Client: The target is the bacterial redox-sensing transcriptional repressor Rex.

Target sequence: METSSEKKKIPHMTITRLAQYLNCLSLLPREHYKEISSKELAAKIGLKPTVIRQDFHHFGGFGQAGYRYKVPNLIDGLERILGLDQKQNVIIVGVGHLGQALANYRNFEKLGLRLVGLFDINPRLIGITIRDVRVRDIDEIPGVVERDNVAIGIITTPAEAAQSTANLLAHAGVKGIWNFSPVNVAGPAGVIIQNEHLSVGMMTLSYMLKQSHPPEAQG

Starting minibinder sequence: ESELLREVREILKEPDNVLLLTALIHKYGLLGDMEEMLREARERGDERAARTAERAIRRYRSREADRRARRSMEEEAREYEEEEGGR

In silico complex, binder last:
């Protein structure tokens, strides 16, 4: 039986907020939080309760009773919606500081992700082991993607290598690219690309600071 | 020519594909084929394809030299350890 949520176009911001909800809920002490209201969750995230209720309504409301939700049910439902109940093999391209930090990120397993490869073009980094994963030459990507059925490639290269890396990953057969390079990358139809830019958060903060403390007016 | 080589010729048209081309040379042993494509591009005046092929070949050769050097150093280390262990 098809559900209406499977056929609806869900706003991208709603999906982003669902991930934020899951992250918050996953950190709650289960002994003290068997249920949570939309008001309580909204307060922890900095949203209005109506936004949370509308987001959950897209997916059938999670069995709410009086605007309260059982926390395990929310977590299980959000994991299903976000596809985190499937195991996906991941590689990282670029083993500079950010790539190494991501390689050491222990929460990948909680997200259903298994790091199976690290790659760089710098000969000084090839052969080094990080969290039991050996850094390989970037030339080995097509073989590793095929052998290990790699679904996701993470880009942490400098800007000038970002598009070339995306082209290599897409041709090798990955279905998703998570790009942390400072520039956006493009890919063919059928490859989902998530561009992440840390500077966007800084720019947003700068705007909000300016609006809260406007320059002293003389007129 | 093979389906692979036709695909490589399409990939060659885009300069952003140097890393992909280098990886394909490595995976499929295409150095000779890429050298042929470079000659063909130069003969027909296709500077963009020639530059891309040239860069891919140069990168591949640099990477092979590094791989060969690493293997040689590893062999010397094993020989040294065997001599020390035999004392």
């Amino acid at each position: 039986m098809e559900t209406s949520s499977e056929k609806k176009k869900i706003p991208h911001m709603t999906i982003t907020r669902l991930a934020q909800y899951l992250n918050c809920l996953s950190l709650l002490p289960r002994e003290h939080y068997k249920e949570i209201s939309s008001k309580e969750l909204a307060a922890k995230i900095g949203l209005k309760p109506t936004v949370i209720r509308q987001d959950f309504h897209h997916f059938g409301g999670f069995g709410q009773a009086g605007y309260r939700y059982k926390v395990p049910n929310l977590i299980d439902g959000l994991e299903r919606i976000l596809g985190l109940d499937q195991k996906q093999n991941v590689i990282i391209v670029g083993v500079g500081h950010l790539g190494q930090a991501l390689a050491n990120y222990r929460n990948f397993e909680k997200l259903g992700l298994r790091l199976v490869g690290l790659f760089d073009i710098n000969p000084r980094l090839i052969g080094i082991t990080i969290r039991d994963v050996r850094v390989r030459d970037i030339d080995e990507i097509p073989g590793v993607v095929e052998r290990d059925n790699v679904a996701i490639g993470i880009i942490t290269t400098p800007a000038e290598a970002a598009q070339s890396t995306a082209n290599l990953l897409a041709h090798a057969g990955v279905k998703g690219i998570w790009n942390f390079s400072p520039v956006n990358v493009a890919g063919p139809a059928g490859v989902i690309i998530q561009n992440e830019h840390l500077s966007v958060g800084m720019m947003t903060l700068s705007y909000m600071l300016k609006q809260s403390h406007p320059p002293e007016a003389q007129g | 020519e093979s389906e692979l080589l036709r695909e490589v010729r399409e990939i060659l048209k885009e300069p952003d594909n140097v890393l992909l081309l280098t990886a394909l040379i490595h995976k499929y042993g295409l150095l000779g084929d890429m050298e042929e494509m470079l000659r063909e591009a130069r003969e027909r005046g296709d500077e963009r394809a020639a530059r891309t092929a040239e860069r891919a070949i140069r990168r591949y050769r640099s990477r092979e030299a590094d791989r060969r050097a690493r293997r040689s150093m590893e062999e010397e280390a094993r020989e040294y350890e065997e001599e020390e262990g035999g004392r």

Consultant: All structures and binding outcomes discussed here are computed rather than measured.

Client: Does the p.Leu19Met + p.Lys27Arg + p.Arg67Ala variant gain or lose affinity compared with the starting design?

Consultant: It loses predicted affinity, so the starting design remains the template, the best design so far. On binder helix 2, Met19 keeps leucine's contact with target Ser164 and adds Ile138, while Arg27 preserves the salt bridge to target Glu146. On helix 4, Ala67 gives up the bridges to target Asp137 and Asp139. That loss may be responsible, but this trial doesn't isolate it.

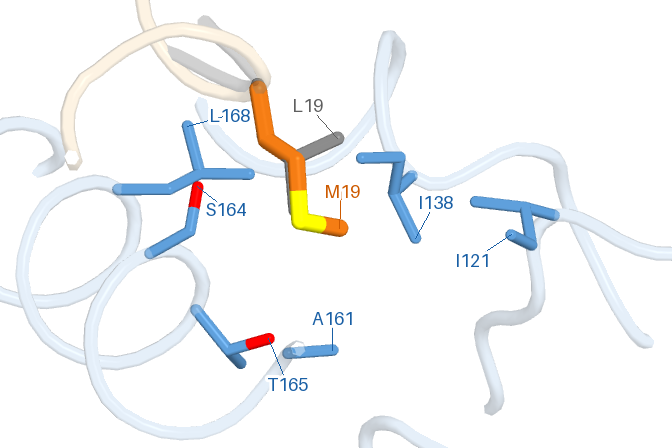
Binder p.Leu19Met near target Ile138 and Ser164, with the old side chain gray, the new one orange and target residues blue. Here and below, any dashes link polar atoms that lie close in one sampled model; the description keeps to bonds found in a majority of the models.

Client: Is p.Leu20Asp + p.Ala23Leu + p.Arg63Tyr expected to increase affinity?

Consultant: No; a large decrease is expected, and the binder can't be placed reliably. In the template, Leu20 rests against target Leu168 and His171, Ala23 against target Asp139 and Pro142, and Arg63 pairs with target Asp137. Charge on a hydrophobic patch, crowding and a lost salt bridge could each contribute.

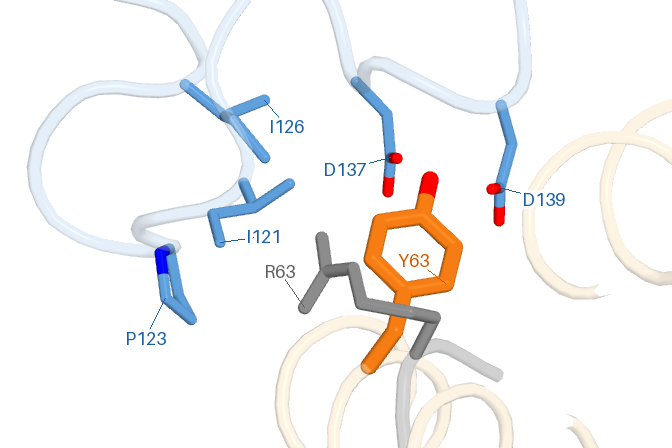
Binder p.Arg63Tyr, overlaid on the template's pose, near target Asp137 and Asp139.

Client: How does p.Arg63Gln alone look for binding?

Consultant: Very poor; predicted binding deteriorates sharply, leaving no dependable model of the complex. Glutamine can form hydrogen bonds but lacks the charge that pairs with target Asp137, suggesting that this salt bridge anchors binder helix 4.

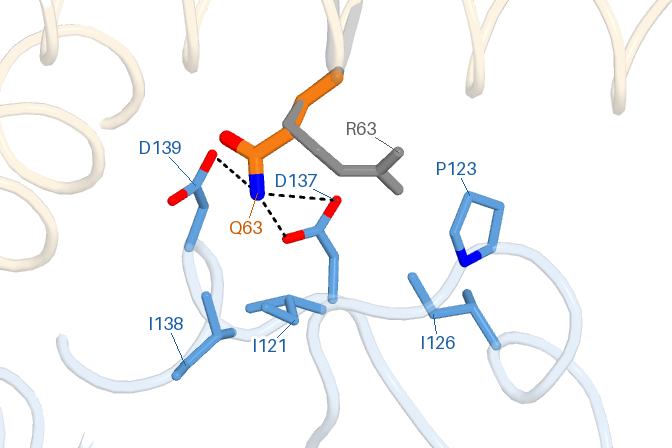
Binder p.Arg63Gln near target Ile121, Asp137 and Asp139.

Client: Give a verdict on p.Lys27Leu: tighter, looser or the same?

Consultant: Much looser, by prediction, with the binding arrangement now uncertain. The template's Lys27 reaches from helix 2 to target Glu146. Leucine offers that carboxylate only hydrocarbon, so charge pairing appears important here too.

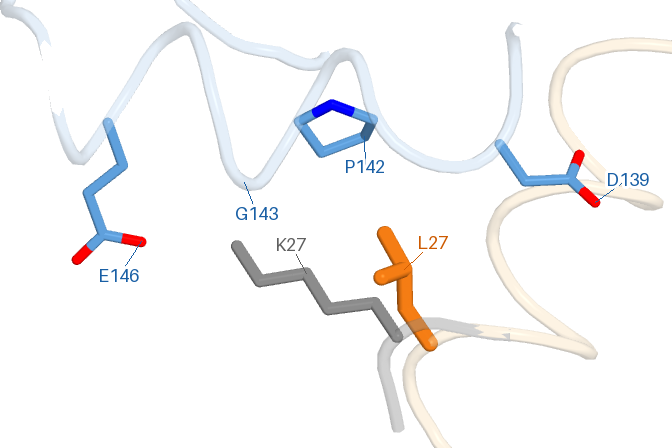
Binder p.Lys27Leu near target Pro142 and Glu146.

Client: Does p.Leu19Phe + p.Leu20Tyr + p.Arg67Val gain or lose affinity?

Consultant: It loses a great deal of predicted affinity, and its contacts can't be assigned. Aromatic rings may be too bulky where the binder's leucines meet target Ser164, Leu168 and His171. Valine also cannot replace arginine's bridges to target Asp137 and Asp139, so the cause remains open.

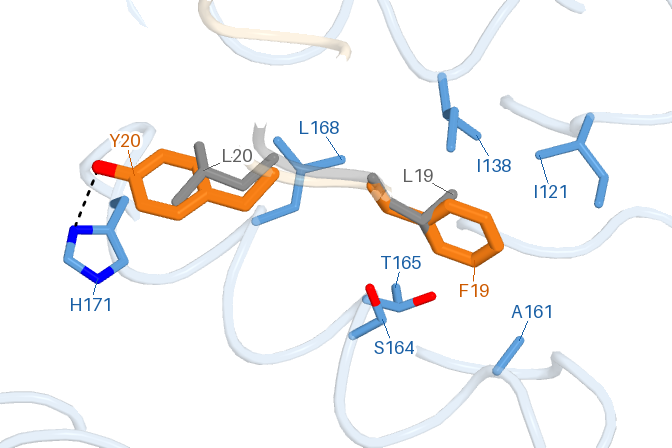
Binder p.Leu19Phe + p.Leu20Tyr near target Ser164, Leu168 and His171.

Client: Is p.Thr52Gln expected to increase affinity?

Consultant: Yes, an increase is expected, and this variant becomes the template. Neither threonine nor glutamine at this helix 4 position contacts the target consistently. Further along the helix, binder Arg59 gains a salt bridge to target Asp137, but any effect would be indirect, and the contacts don't really explain the gain.

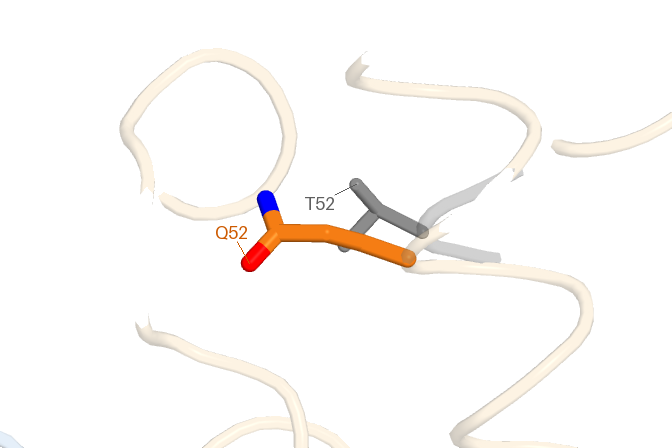
Binder p.Thr52Gln, with no target residue close enough to draw.

Client: How does p.Glu7Arg + p.Asp16Ser + p.Leu20Glu look?

Consultant: Very poor; modelled binding falls steeply, with no trustworthy placement. In the template, Glu7 on helix 1 hydrogen-bonds to target His171, and the loop residue Asp16 meets target Gln163, Ser164 and Asn167. As before, an acid at binder position 20 may be ill suited to target Leu168, although neither trial tests that alone.

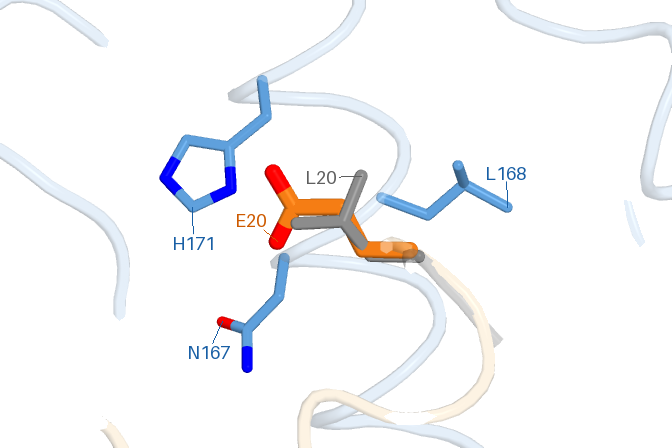
Binder p.Leu20Glu near target Asn167, Leu168 and His171.

Client: Tighter, looser or the same for p.Glu7Asp + p.Arg67Glu + p.Glu74Asp?

Consultant: Looser, in the prediction. The binder's shorter Asp7 no longer holds target His171, and Asp74 on helix 4 loses a salt bridge to target Arg134. Binder Glu67 drops the bridges to target Asp137 and Asp139, which probably repel it. Binder Arg63 picks up target Asp139, apparently without making up the difference.

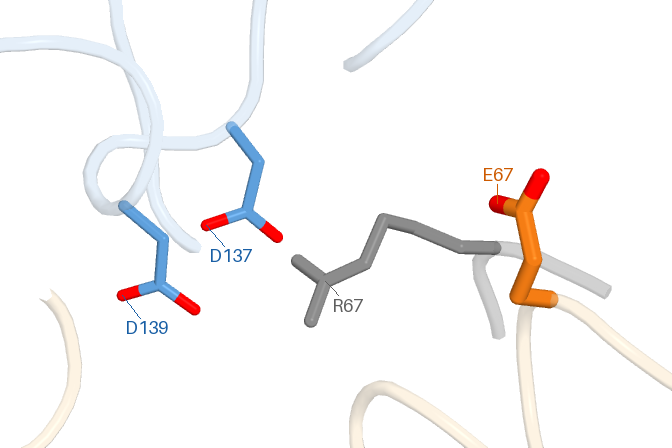
Binder p.Arg67Glu near target Asp137 and Asp139.

Client: Does p.Arg55Glu gain or lose affinity against the template?

Consultant: Neither; predicted affinity is roughly conserved, and the template keeps Arg55. This helix 4 position has no lasting target contact with either charge. Nearby, binder Arg59 loses its packing against target Ile121 and its bridges to Asp137 and Asp139, which suggests those interactions are dispensable.

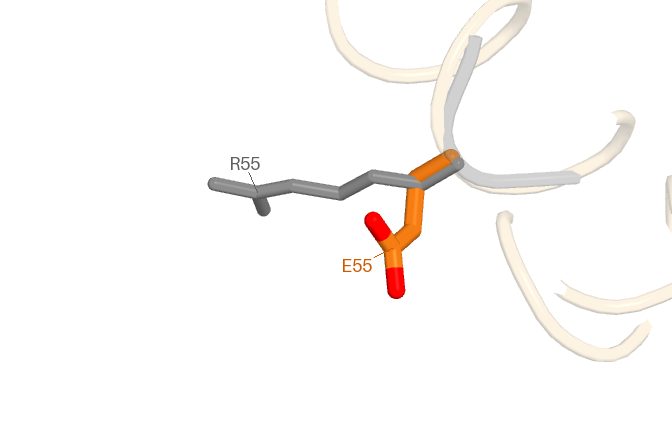
Binder p.Arg55Glu, with no target residue within drawing range.

Client: Should p.Arg63Trp increase affinity?

Consultant: No; a large decrease is expected. Tryptophan still lies against target Asp137, but a hydrogen bond replaces the salt bridge. Binder Arg67 also loses target Asp137 and Asp139, and binder Leu24 loses target His171, though binder Pro15 gains a backbone hydrogen bond to target Asn167. Together with the glutamine result, this suggests hydrogen bonding cannot stand in for arginine's charge.

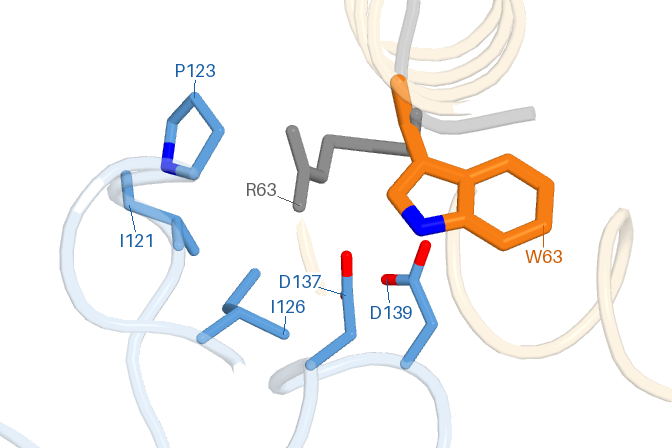
Binder p.Arg63Trp near target Ile126, Asp137 and Asp139.

Client: How does p.Asp16Thr + p.Leu19His + p.Asp66Leu look for binding?

Consultant: Poor; predicted binding deteriorates greatly. Binder Thr16 keeps the loop's contacts and adds a hydrogen bond to target Asn167. Binder His19 touches target Ile138 as well as Ser164, and Leu66 on helix 4 settles against target Pro123, which aspartate only grazed. Binder Arg59 disengages, but that seemed harmless earlier. The contacts don't explain the drop, though polar histidine may sit poorly beside target Ile138.

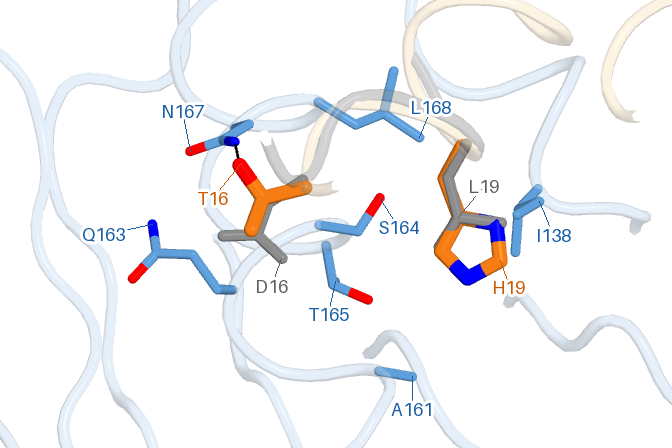
Binder p.Asp16Thr + p.Leu19His near target Ile138, Ser164 and Asn167.

Client: What's the verdict on p.Asp16Thr + p.Val18Thr + p.Arg70Leu?

Consultant: Far looser binding is predicted, without a credible bound arrangement. The template's Val18, on helix 2, has no regular target partner, whereas Arg70 on helix 4 lies against target Ile126 and hydrogen-bonds to its backbone. Leucine's side chain cannot make that bond. Binder Thr16 is also suspect, having appeared in the previous trial, but neither trial separates it out.

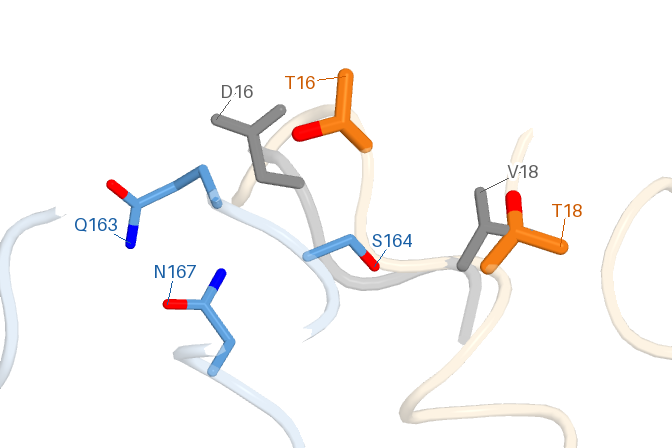
Binder p.Asp16Thr + p.Val18Thr near target Gln163, Ser164 and Asn167.

Client: Does p.Asp16His + p.Thr22Gln + p.Ser72Gly gain or lose affinity?

Consultant: It gains predicted affinity, and all three substitutions join Gln52 in the template. On binder helix 2, Thr22 only brushed target Asp139; the longer Gln22 packs against it and hydrogen-bonds to both it and target Asp137. Binder His16 keeps the packing against target Gln163 and the backbone hydrogen bonds to Ser164 and Asn167, while position 72 on helix 4 stays off the interface.

Glutamine's reach is a plausible explanation, but no substitution can be credited alone. The gain comes despite binder Arg59 losing its salt bridges and binder Arg67 losing target Asp137.

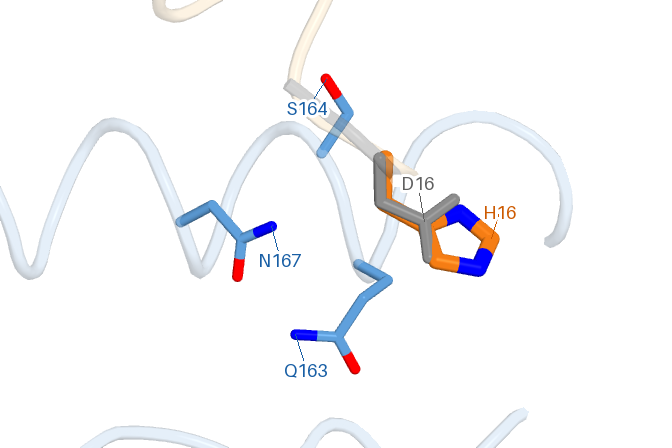
Binder p.Asp16His near target Gln163, Ser164 and Asn167.

Client: Is p.His26Asn expected to increase affinity?

Consultant: No; a decrease is expected. Both side chains at this helix 2 position lean on target Asp139, and asparagine even adds a hydrogen bond to its backbone. The contacts alone don't account for the loss; perhaps histidine's larger ring covers that surface better.

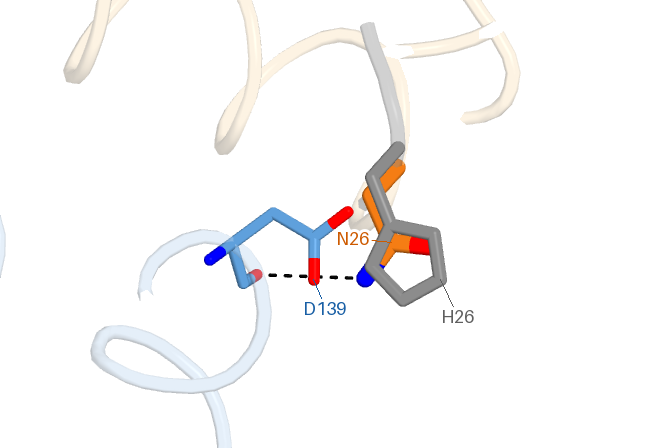
Binder p.His26Asn beside target Asp139.

Client: How does p.Val18Asp + p.Leu24Ile + p.Arg67Lys look?

Consultant: Very poor; computed binding deteriorates markedly. Binder Asp18 turns a glancing contact with target Ser164 into a hydrogen bond, but binder Leu19 loses its backbone bond to that serine. Binder Ile24 scarcely reaches target His171, where leucine packed, and Lys67 loses arginine's bridge to target Asp139. Shape and reach may therefore matter even when hydrophobicity or charge is preserved.

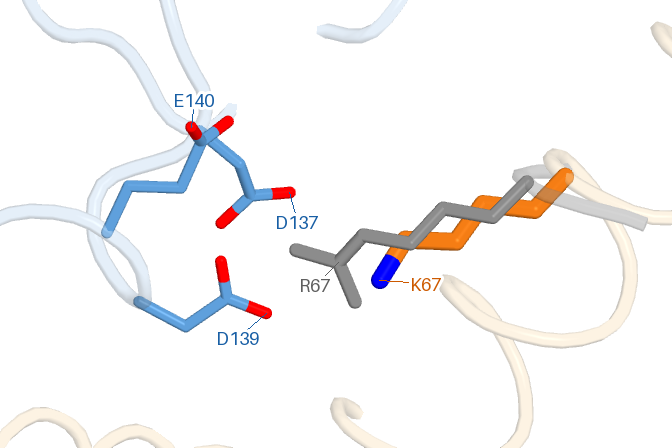
Binder p.Arg67Lys near target Asp137, Asp139 and Glu140.

Client: Give a verdict on p.Lys27Phe + p.Asp66His + p.Arg67Lys: tighter, looser or the same?

Consultant: Much looser, as modelled, and the binder's position is unresolved. Phenylalanine cannot form the salt bridge to target Glu146, echoing the leucine result at binder position 27. Binder Lys67 may again fall short of target Asp139, while Asp66 has no stable contact to lose in this template.

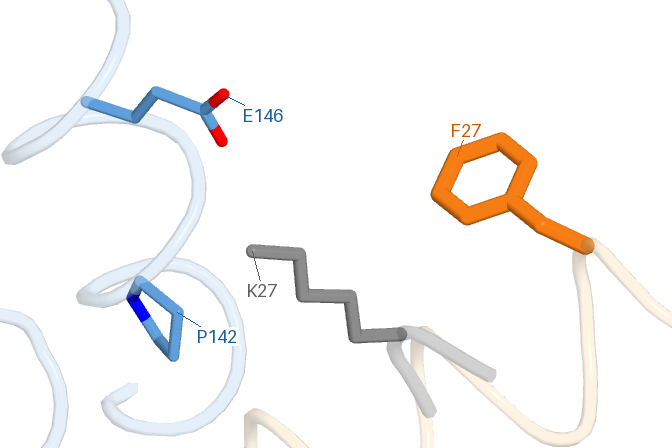
Binder p.Lys27Phe, overlaid on the template's pose, near target Pro142 and Glu146.

Client: Which design comes out best overall?

Consultant: The one carrying p.Asp16His + p.Thr22Gln + p.Thr52Gln + p.Ser72Gly. It is predicted to bind far better than the starting design, with a confidently modelled interface.

Final sequence: ESELLREVREILKEPHNVLLLQALIHKYGLLGDMEEMLREARERGDERAARQAERAIRRYRSREADRRARRGMEEEAREYEEEEGGR

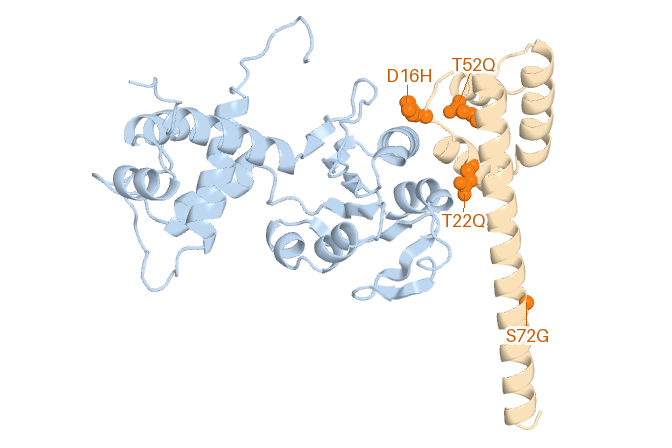
The whole final complex, with the target pale blue, the binder pale orange and side chains that differ from the start as orange spheres.

Client: What does this target want from a binder?

Consultant: The predictions favor positive side chains facing its acidic residues. The clearest cases are binder Arg63 against target Asp137 and binder Lys27 against target Glu146, each supported by single substitutions. Binder Arg67 against target Asp139 also looks preferred, though it only changes in combined trials. Around that aspartate, the best design places Gln22 for hydrogen bonding, a small Ala23, and His26, which is favored over asparagine.

Along the target helix spanning Gln163 to His171, the favored binder packs with Leu19, Leu20 and Leu24. It hydrogen-bonds there through Glu7, Asn17 and the backbone contacts of loop position 16.

The predictions argue most firmly against neutral replacements at binder positions 27 and 63. More tentatively, avoid acids at 20, rings at 19 or 20, and shorter side chains at 67. Extra hydrogen bonds are no guarantee of progress, since several variants gain them while losing predicted affinity.